The target was a bacterial carrier domain-containing protein, or possibly one domain of it: MLDNHPQILSVVQEVIHQSSGVSLDRITPESTLFDDLAIDSIDMVDILFNLERKYAIELKIGEIEQYSKAEMGNEPFEIDQVITEKGLEVLRRIIPEIDATKLVQGITIHDIIRLITVRSLANMVAVQIDKKNS

The starting design was an 87-residue minibinder: MDKEIKRMYELSKERFKDLFEEHPEAEEILLKALELAEKQDVENADDIFTELNKEAEELLKDTDPSKVEDFKFMLYLIKERYRRRNQ

Predicted complex (target, then binder):
Amino acid sequence: MLDNHPQILSVVQEVIHQSSGVSLDRITPESTLFDDLAIDSIDMVDILFNLERKYAIELKIGEIEQYSKAEMGNEPFEIDQVITEKGLEVLRRIIPEIDATKLVQGITIHDIIRLITVRSLANMVAVQIDKKNS
Amino acid sequence: MDKEIKRMYELSKERFKDLFEEHPEAEEILLKALELAEKQDVENADDIFTELNKEAEELLKDTDPSKVEDFKFMLYLIKERYRRRNQ
Repeated sequence: MLDNHPQILSVVQEVIHQSSGVSLDRITPESTLFDDLAIDSIDMVDILFNLERKYAIELKIGEIEQYSKAEMGNEPFEIDQVITEKGLEVLRRIIPEIDATKLVQGITIHDIIRLITVRSLANMVAVQIDKKNS
Repeated sequence: MDKEIKRMYELSKERFKDLFEEHPEAEEILLKALELAEKQDVENADDIFTELNKEAEELLKDTDPSKVEDFKFMLYLIKERYRRRNQ
């Protein structure tokens, strides 16, 4: 995982810096991409494409919802877009890098993407590299 | 027309090339979202983006869920561009 790839975090930080112009000093592992760093949509696309090309991997951030639903069994992940209590428990396990205090009752499926941090992205890169190499 | 919108479209065409070949209507949905994102102060914009997302879900219901979620993420990014420009 990320521990087996010590350079990925710094590479992700540099790609974010180059694509968005955000100062490296502000790009911390705990920073959320959309809210803390104010990454706009086109910068987000550029960041993902650059990482995919650099490591020859696929990064599909939209899959977090699908992975969470696969862990639910017969229980609903969301009702009217609002994530269920069981769904929040699953998200805490699947994406342990995000701030658990933000996984509160009432958040919607649209809020998940806004919780993705620099470390979350770096771990996703590491996971995809491990999958490609297995 | 918008330089940023045009760039989002070109990147989306590259990323979703296979999806758009299988489902040309998905490209039409993307274009509608981009067209909306170029506008300012559109009444009920959130409802329109929600409807476009529902159209994508119905169109692609038999498609690989991973590809569908990736496409919906692009629609979300387009919506977020609209929201930030209209705050």

The binder met this target with its first and fourth helices. Helix 1 laid L11 against the target's V45 and F49, with charged residues pairing up around it. Helix 4 ran across the target's M44, I61 and I113, and ended near a loop carrying F34 and I39.

However reasonable they may look, all the structures and binding effects here were computed, and none was measured. Each variant was built on the best design so far, the working design, and compared with it.

We began with E4V+R84L, and predicted affinity was lower. The binder's E4 had only grazed the target's I42, but R84 had hydrogen-bonded to the target backbone at F34 and I39, which leucine's side chain cannot do. That loss may have mattered, although the replacements came together and the model could not place the variant reliably. Both were dropped.

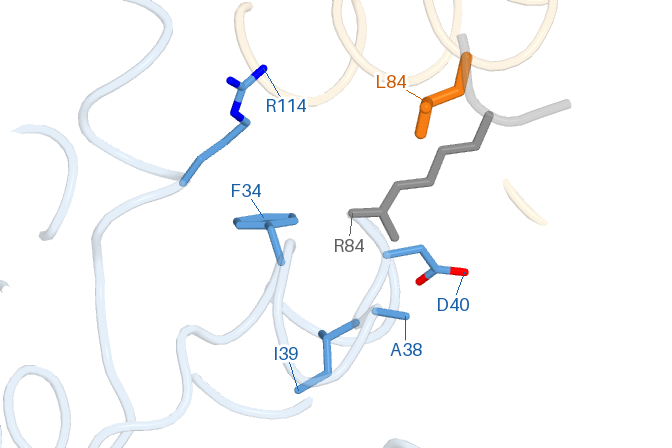
R84L, with the old side chain in gray, the new one in orange, and target residues F34, A38, I39, D40 and R114 in blue. Each close-up shows one of several predicted models, with close polar atoms joined by dashes; only those that persist from model to model count as bonds in the text.

With I78V, predicted binding was essentially unchanged. Neither side chain at this helix 4 position kept steady contact with the target, so the starting design stayed in place.

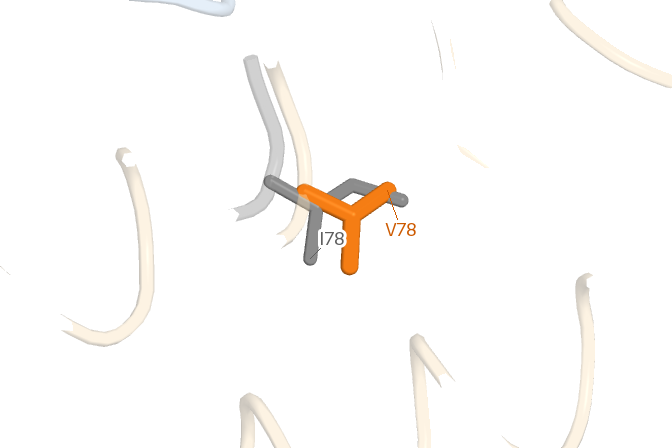
I78V, with no target residue close enough to draw.

L77Y was expected to reduce affinity. The binder's L77 had nestled against the target's S41 and M44, its backbone hydrogen-bonding to S41. The tyrosine variant had no dependable docked structure, so crowding by the larger, polar ring was only a guess. Leucine stayed.

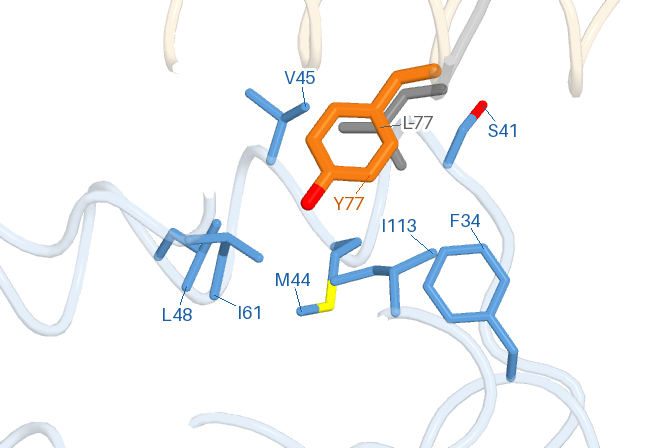
L77Y among target residues including S41, M44, V45 and L48.

K61E left predicted affinity about where it was. This binder loop position made no lasting target contact with either charge, and the replacement was set aside.

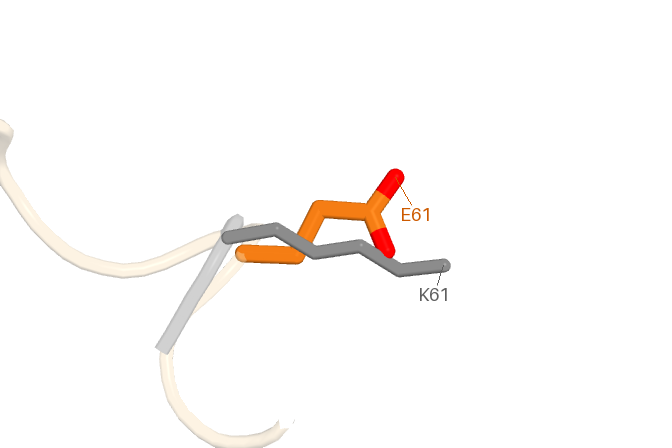
K61E, with no target residue within drawing range.

For Y76F, predicted affinity was much higher. On helix 4, tyrosine had rested against the target's I113, whereas phenylalanine also reached F34 and H110. Shedding the hydroxyl, which is costly to bury without a partner, probably let the ring settle into this largely nonpolar patch. This became the working design.

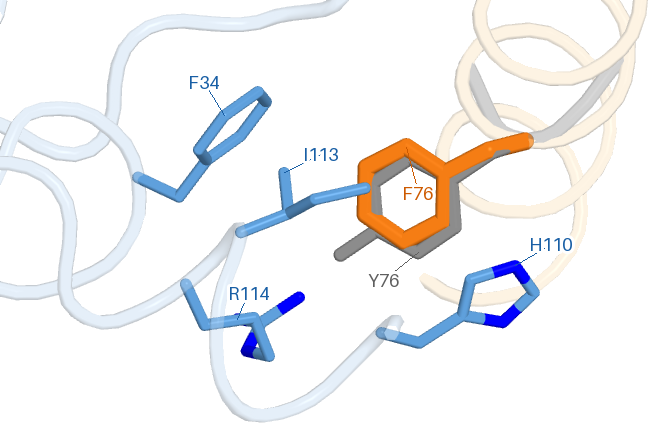
Y76F beside the target's F34, H110, I113 and R114.

E57N+R84F was predicted to destabilize the complex. Binder position 57, on helix 3, had no steady contact before or after. Phenylalanine at 84 gave up arginine's hydrogen bonds to the target backbone at F34, A38 and I39, and the binder's F76 lost touch with F34. Suspicion again fell on losing R84, but again it had not been replaced alone. Neither replacement was kept.

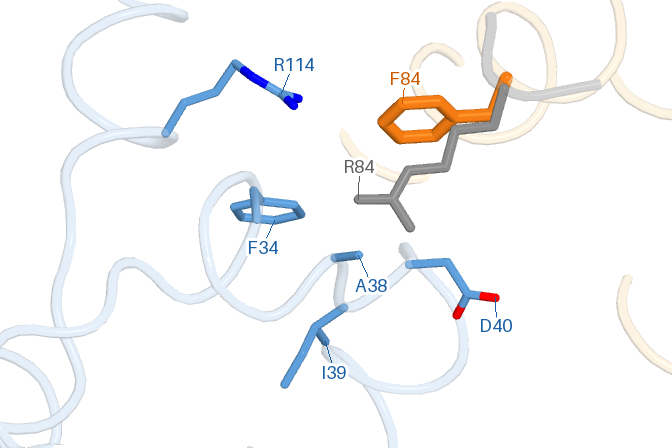
R84F near the target's F34, A38, I39, D40 and R114.

With R15N, predicted binding was sharply reduced. This helix 1 arginine had lain along the target's F49, formed a salt bridge with E52 and hydrogen-bonded to the backbone of L59. Short, neutral asparagine seemed unable to cover those roles, though no trustworthy complex emerged to show it.

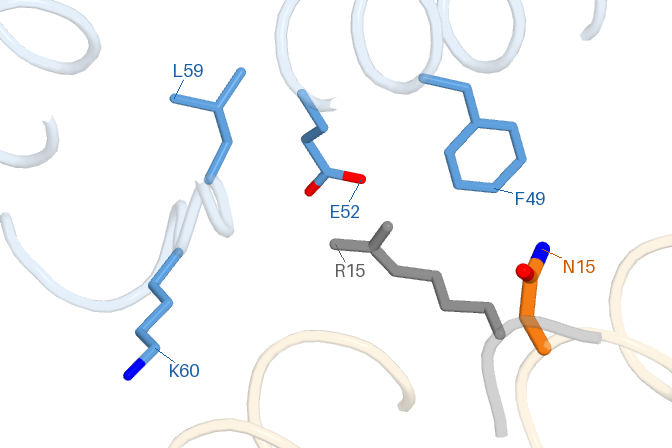
R15N with target residues F49, E52, L59 and K60.

R15L was expected to reduce affinity greatly as well, and its placement was also uncertain. Leucine could in principle cover the target's F49, but offered nothing to E52 or the L59 backbone. The site apparently needed arginine's charged tip along with its greasy stem, and R15 remained.

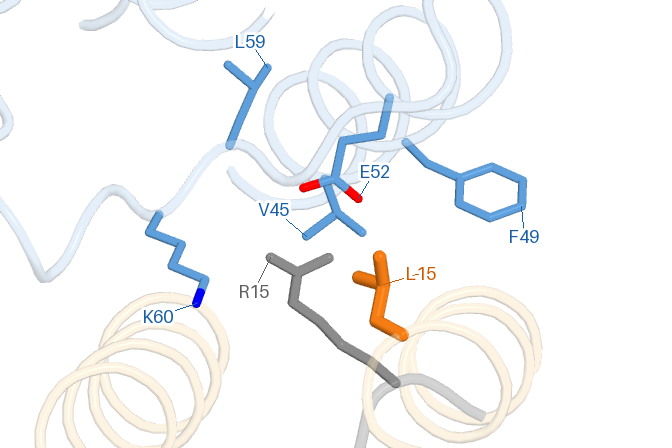
R15L with target residues V45, F49, E52, L59 and K60.

M8L was predicted to stabilize the complex. Both side chains touched the target's I42 from helix 1, so that contact alone did not explain it. Less flexible leucine may have seated the binder differently, since its K72 gained a salt bridge with the target's E65. The working design took on L8.

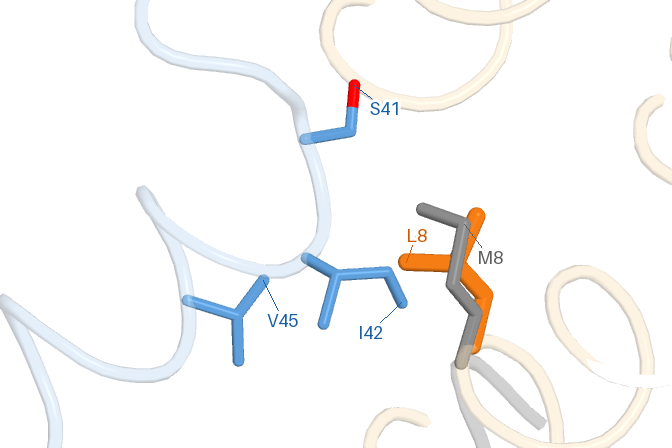
M8L facing the target's S41, I42 and V45.

At the same position, L8W gave a far lower predicted affinity. Tryptophan touched more of the target, adding S41 and V45 to I42, but the binder's L11 lost V45 and its P65 lost the target's Q66. The bulky ring probably wedged its neighbors away, so leucine was retained.

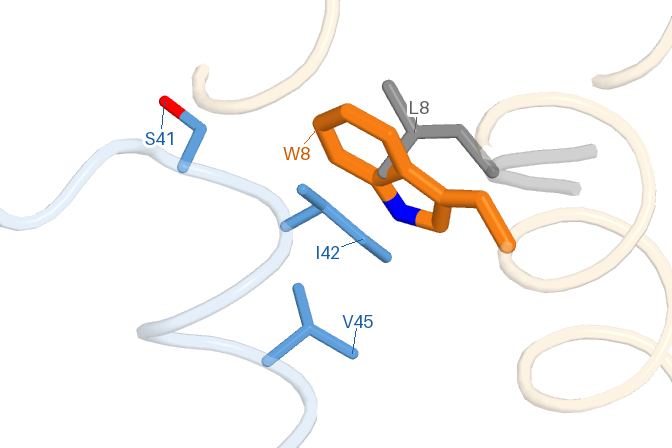
L8W facing the target's S41, I42 and V45.

N53Q+E80Q was predicted to destabilize the complex substantially. On binder helix 3, position 53 lost a faint contact with the target's H110. On helix 4, the salt bridge from position 80 to the target's R114 became a neutral hydrogen bond, and the binder's F73 came off the target's F34. The blame could not be divided, and both replacements were discarded.

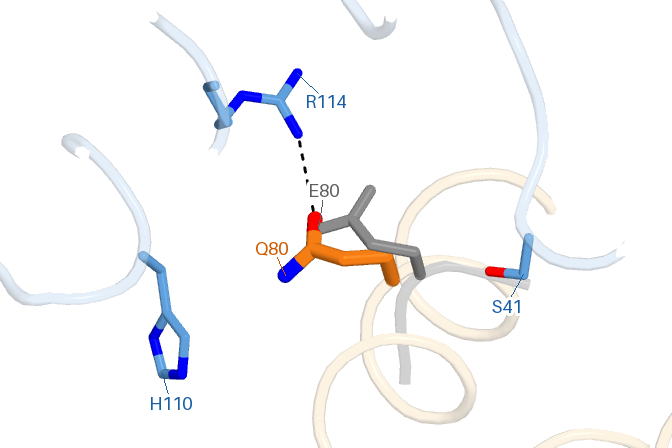
E80Q near the target's S41, H110 and R114.

With F76P, predicted binding was severely reduced. The ring that had covered the target's F34, H110 and I113 was gone, and proline, lacking a backbone amide hydrogen, probably disrupted helix 4 too. No reliable binding geometry was found, and F76 stayed.

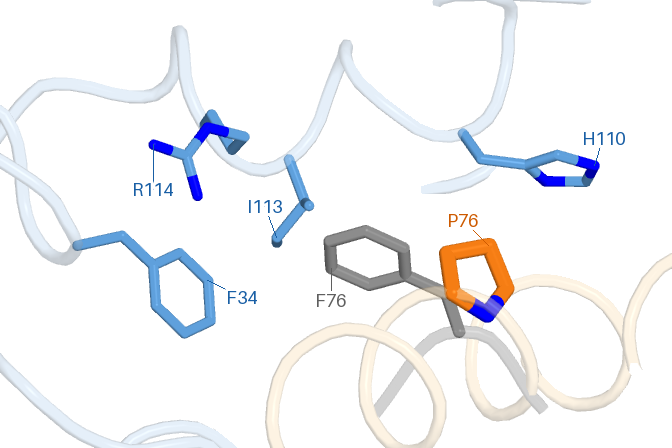
F76P beside the target's F34, H110, I113 and R114.

E69G+I78V was expected to enhance affinity. The binder's E69, on helix 4, had pressed against the target's G62 and E65, bringing like charges together. Glycine removed that repulsion and merely brushed G62 and Q66. Meanwhile, the binder's F73 reached the target's L48, and its E57 paired with the target's K69. Position 78 still made no steady contact, and I78V had been neutral earlier, which pointed toward E69G, though it was never tried alone. Both were carried forward.

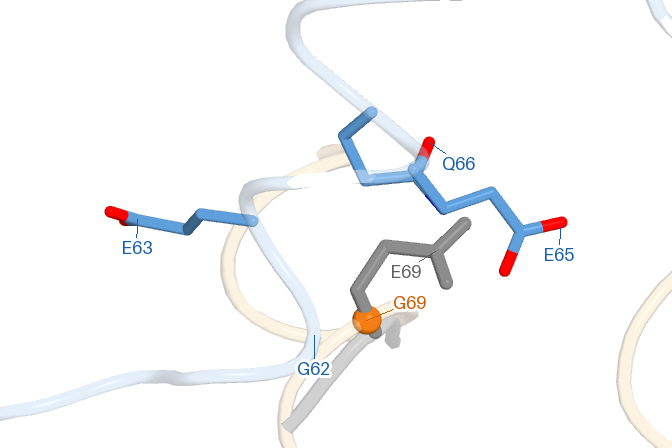
E69G next to the target's G62, E63, E65 and Q66.

Predicted binding was improved with R81M. Arginine, late in helix 4, had hardly reached the target's S41, while methionine lay against both S41 and I42. A flexible, nonpolar chain likely suited I42 better than a charged one. M81 joined the working design, even though the binder's R84 lost its hydrogen bond to the target's I39.

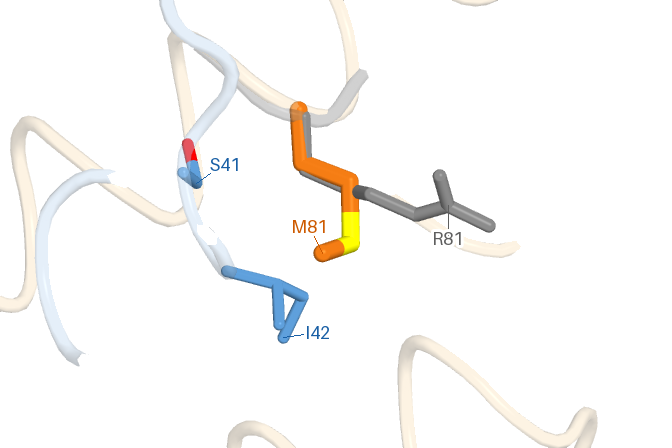
R81M beside the target's S41 and I42.

For F76R, predicted affinity was much lower. Arginine formed a salt bridge with the target's E65 and touched I109 and I113, but abandoned F34 and H110. The binder's L8 also lost the target's I42. A new ion pair apparently could not pay for the lost aromatic packing, so the phenylalanine was kept.

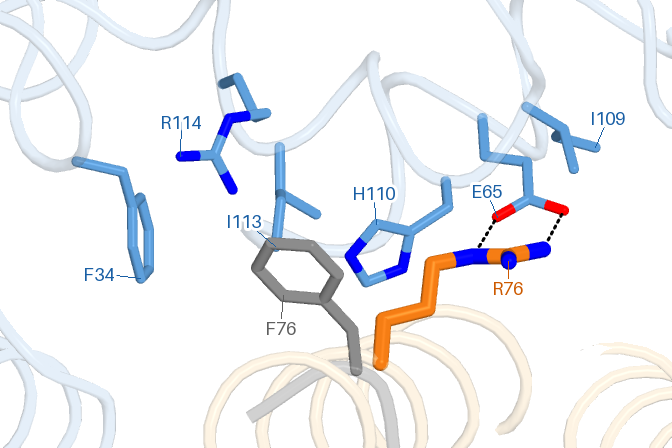
F76R among the target's F34, E65, I109, H110, I113 and R114.

E80V made little difference to predicted binding and was not adopted. Valine lost glutamate's contact with the target's F34 and its salt bridge with R114, while the binder's R84 regained backbone hydrogen bonds to the target's F34 and I39, perhaps in compensation. The salt bridge thus looked dispensable here, a caution against blaming its loss alone for the N53Q+E80Q result.

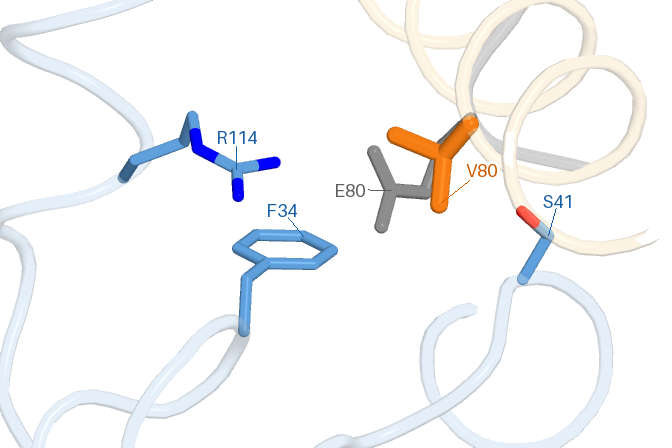
E80V near the target's F34, S41 and R114.

F73Q was expected to reduce affinity markedly. From the middle of helix 4, the binder's F73 had filled a hydrophobic hollow lined by the target's F34, M44, L48, I61 and I113. Glutamine held on to just I61 and added a hydrogen bond to the I109 backbone, presumably poor compensation for vacating the hollow. It was dropped.

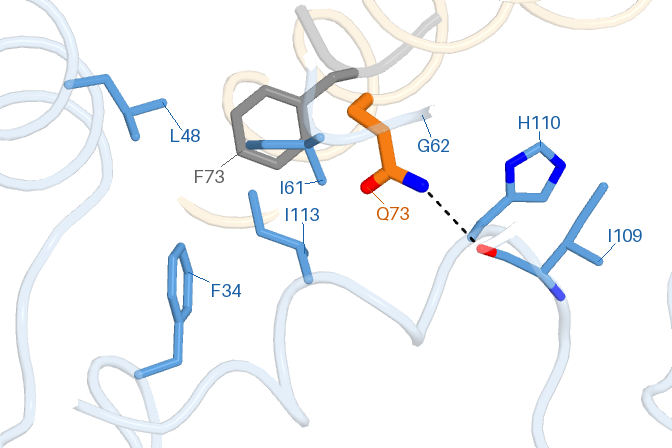
F73Q among target residues including F34, L48, I61, I109 and I113.

With P65E, predicted affinity was roughly the same. Proline and glutamate both leaned on the target's Q66 from the start of helix 4, suggesting a tolerant edge position. The working design kept proline.

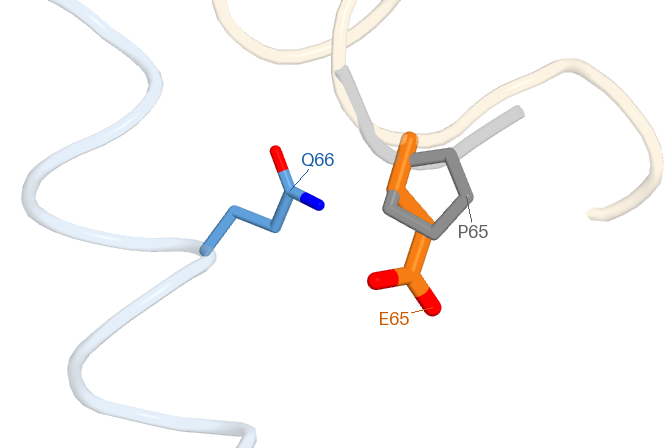
P65E against the target's Q66.

R15Y+F73W was predicted to destabilize the complex strongly. Tyrosine touched the target's L48, F49 and E52, but reduced the E52 salt bridge to a hydrogen bond and lost the link to L59. Tryptophan occupied the hollow without contacting the target's F34. The earlier R15 variants made tyrosine suspect, but tryptophan's share was unknown. Neither was retained.

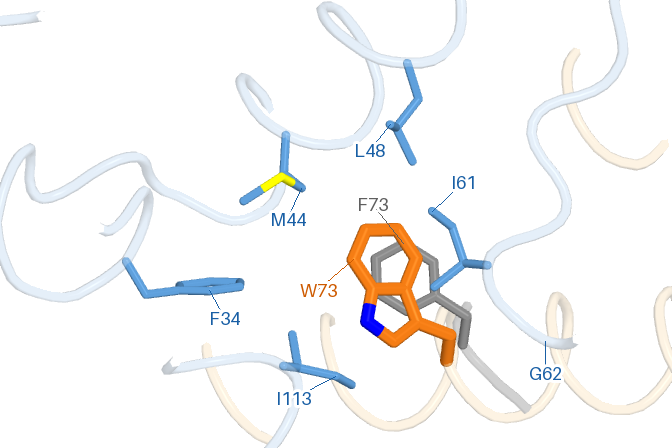
F73W among the target's F34, M44, L48, I61, G62 and I113.

The best design overall therefore carried M8L+E69G+Y76F+I78V+R81M. Its interface was modelled with confidence, and its predicted affinity was far higher than that of the starting design. Its sequence was: MDKEIKRLYELSKERFKDLFEEHPEAEEILLKALELAEKQDVENADDIFTELNKEAEELLKDTDPSKVGDFKFMLFLVKEMYRRRNQ

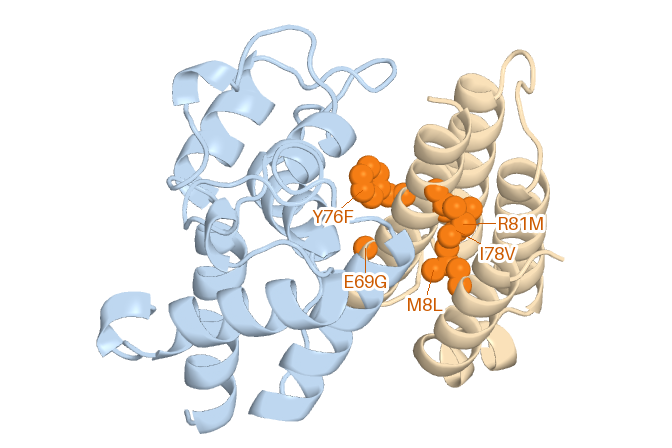
The final complex, with the target in pale blue, the binder in pale orange, and side chains that differ from the start as orange spheres.

So what did this target want? The predictions favored a nonpolar center on binder helix 4: phenylalanine at 73 in the hollow around the target's M44, L48 and I61, phenylalanine at 76 against F34, H110 and I113, and leucine at 77 against S41 and M44. Beside it, they favored medium-sized hydrophobic side chains, with the binder's L8 and M81 on the target's I42, and its unaltered L11 on V45 and F49.

At the rim, they favored arginine at binder position 15, spanning the target's F49, E52 and L59. With less certainty, they also favored arginine at 84 for the target's loop backbone, and glycine in place of glutamate at 69, opposite the target's E65. Binder positions 61, 65, 78 and 80 had some latitude.

The things to avoid, by these predictions, were polar or charged groups at 73 and 76, proline in the middle of helix 4, bulky rings at 8 and 77, and giving up R15. Extra contacts at one position were a poor bargain when they cost the packing around it.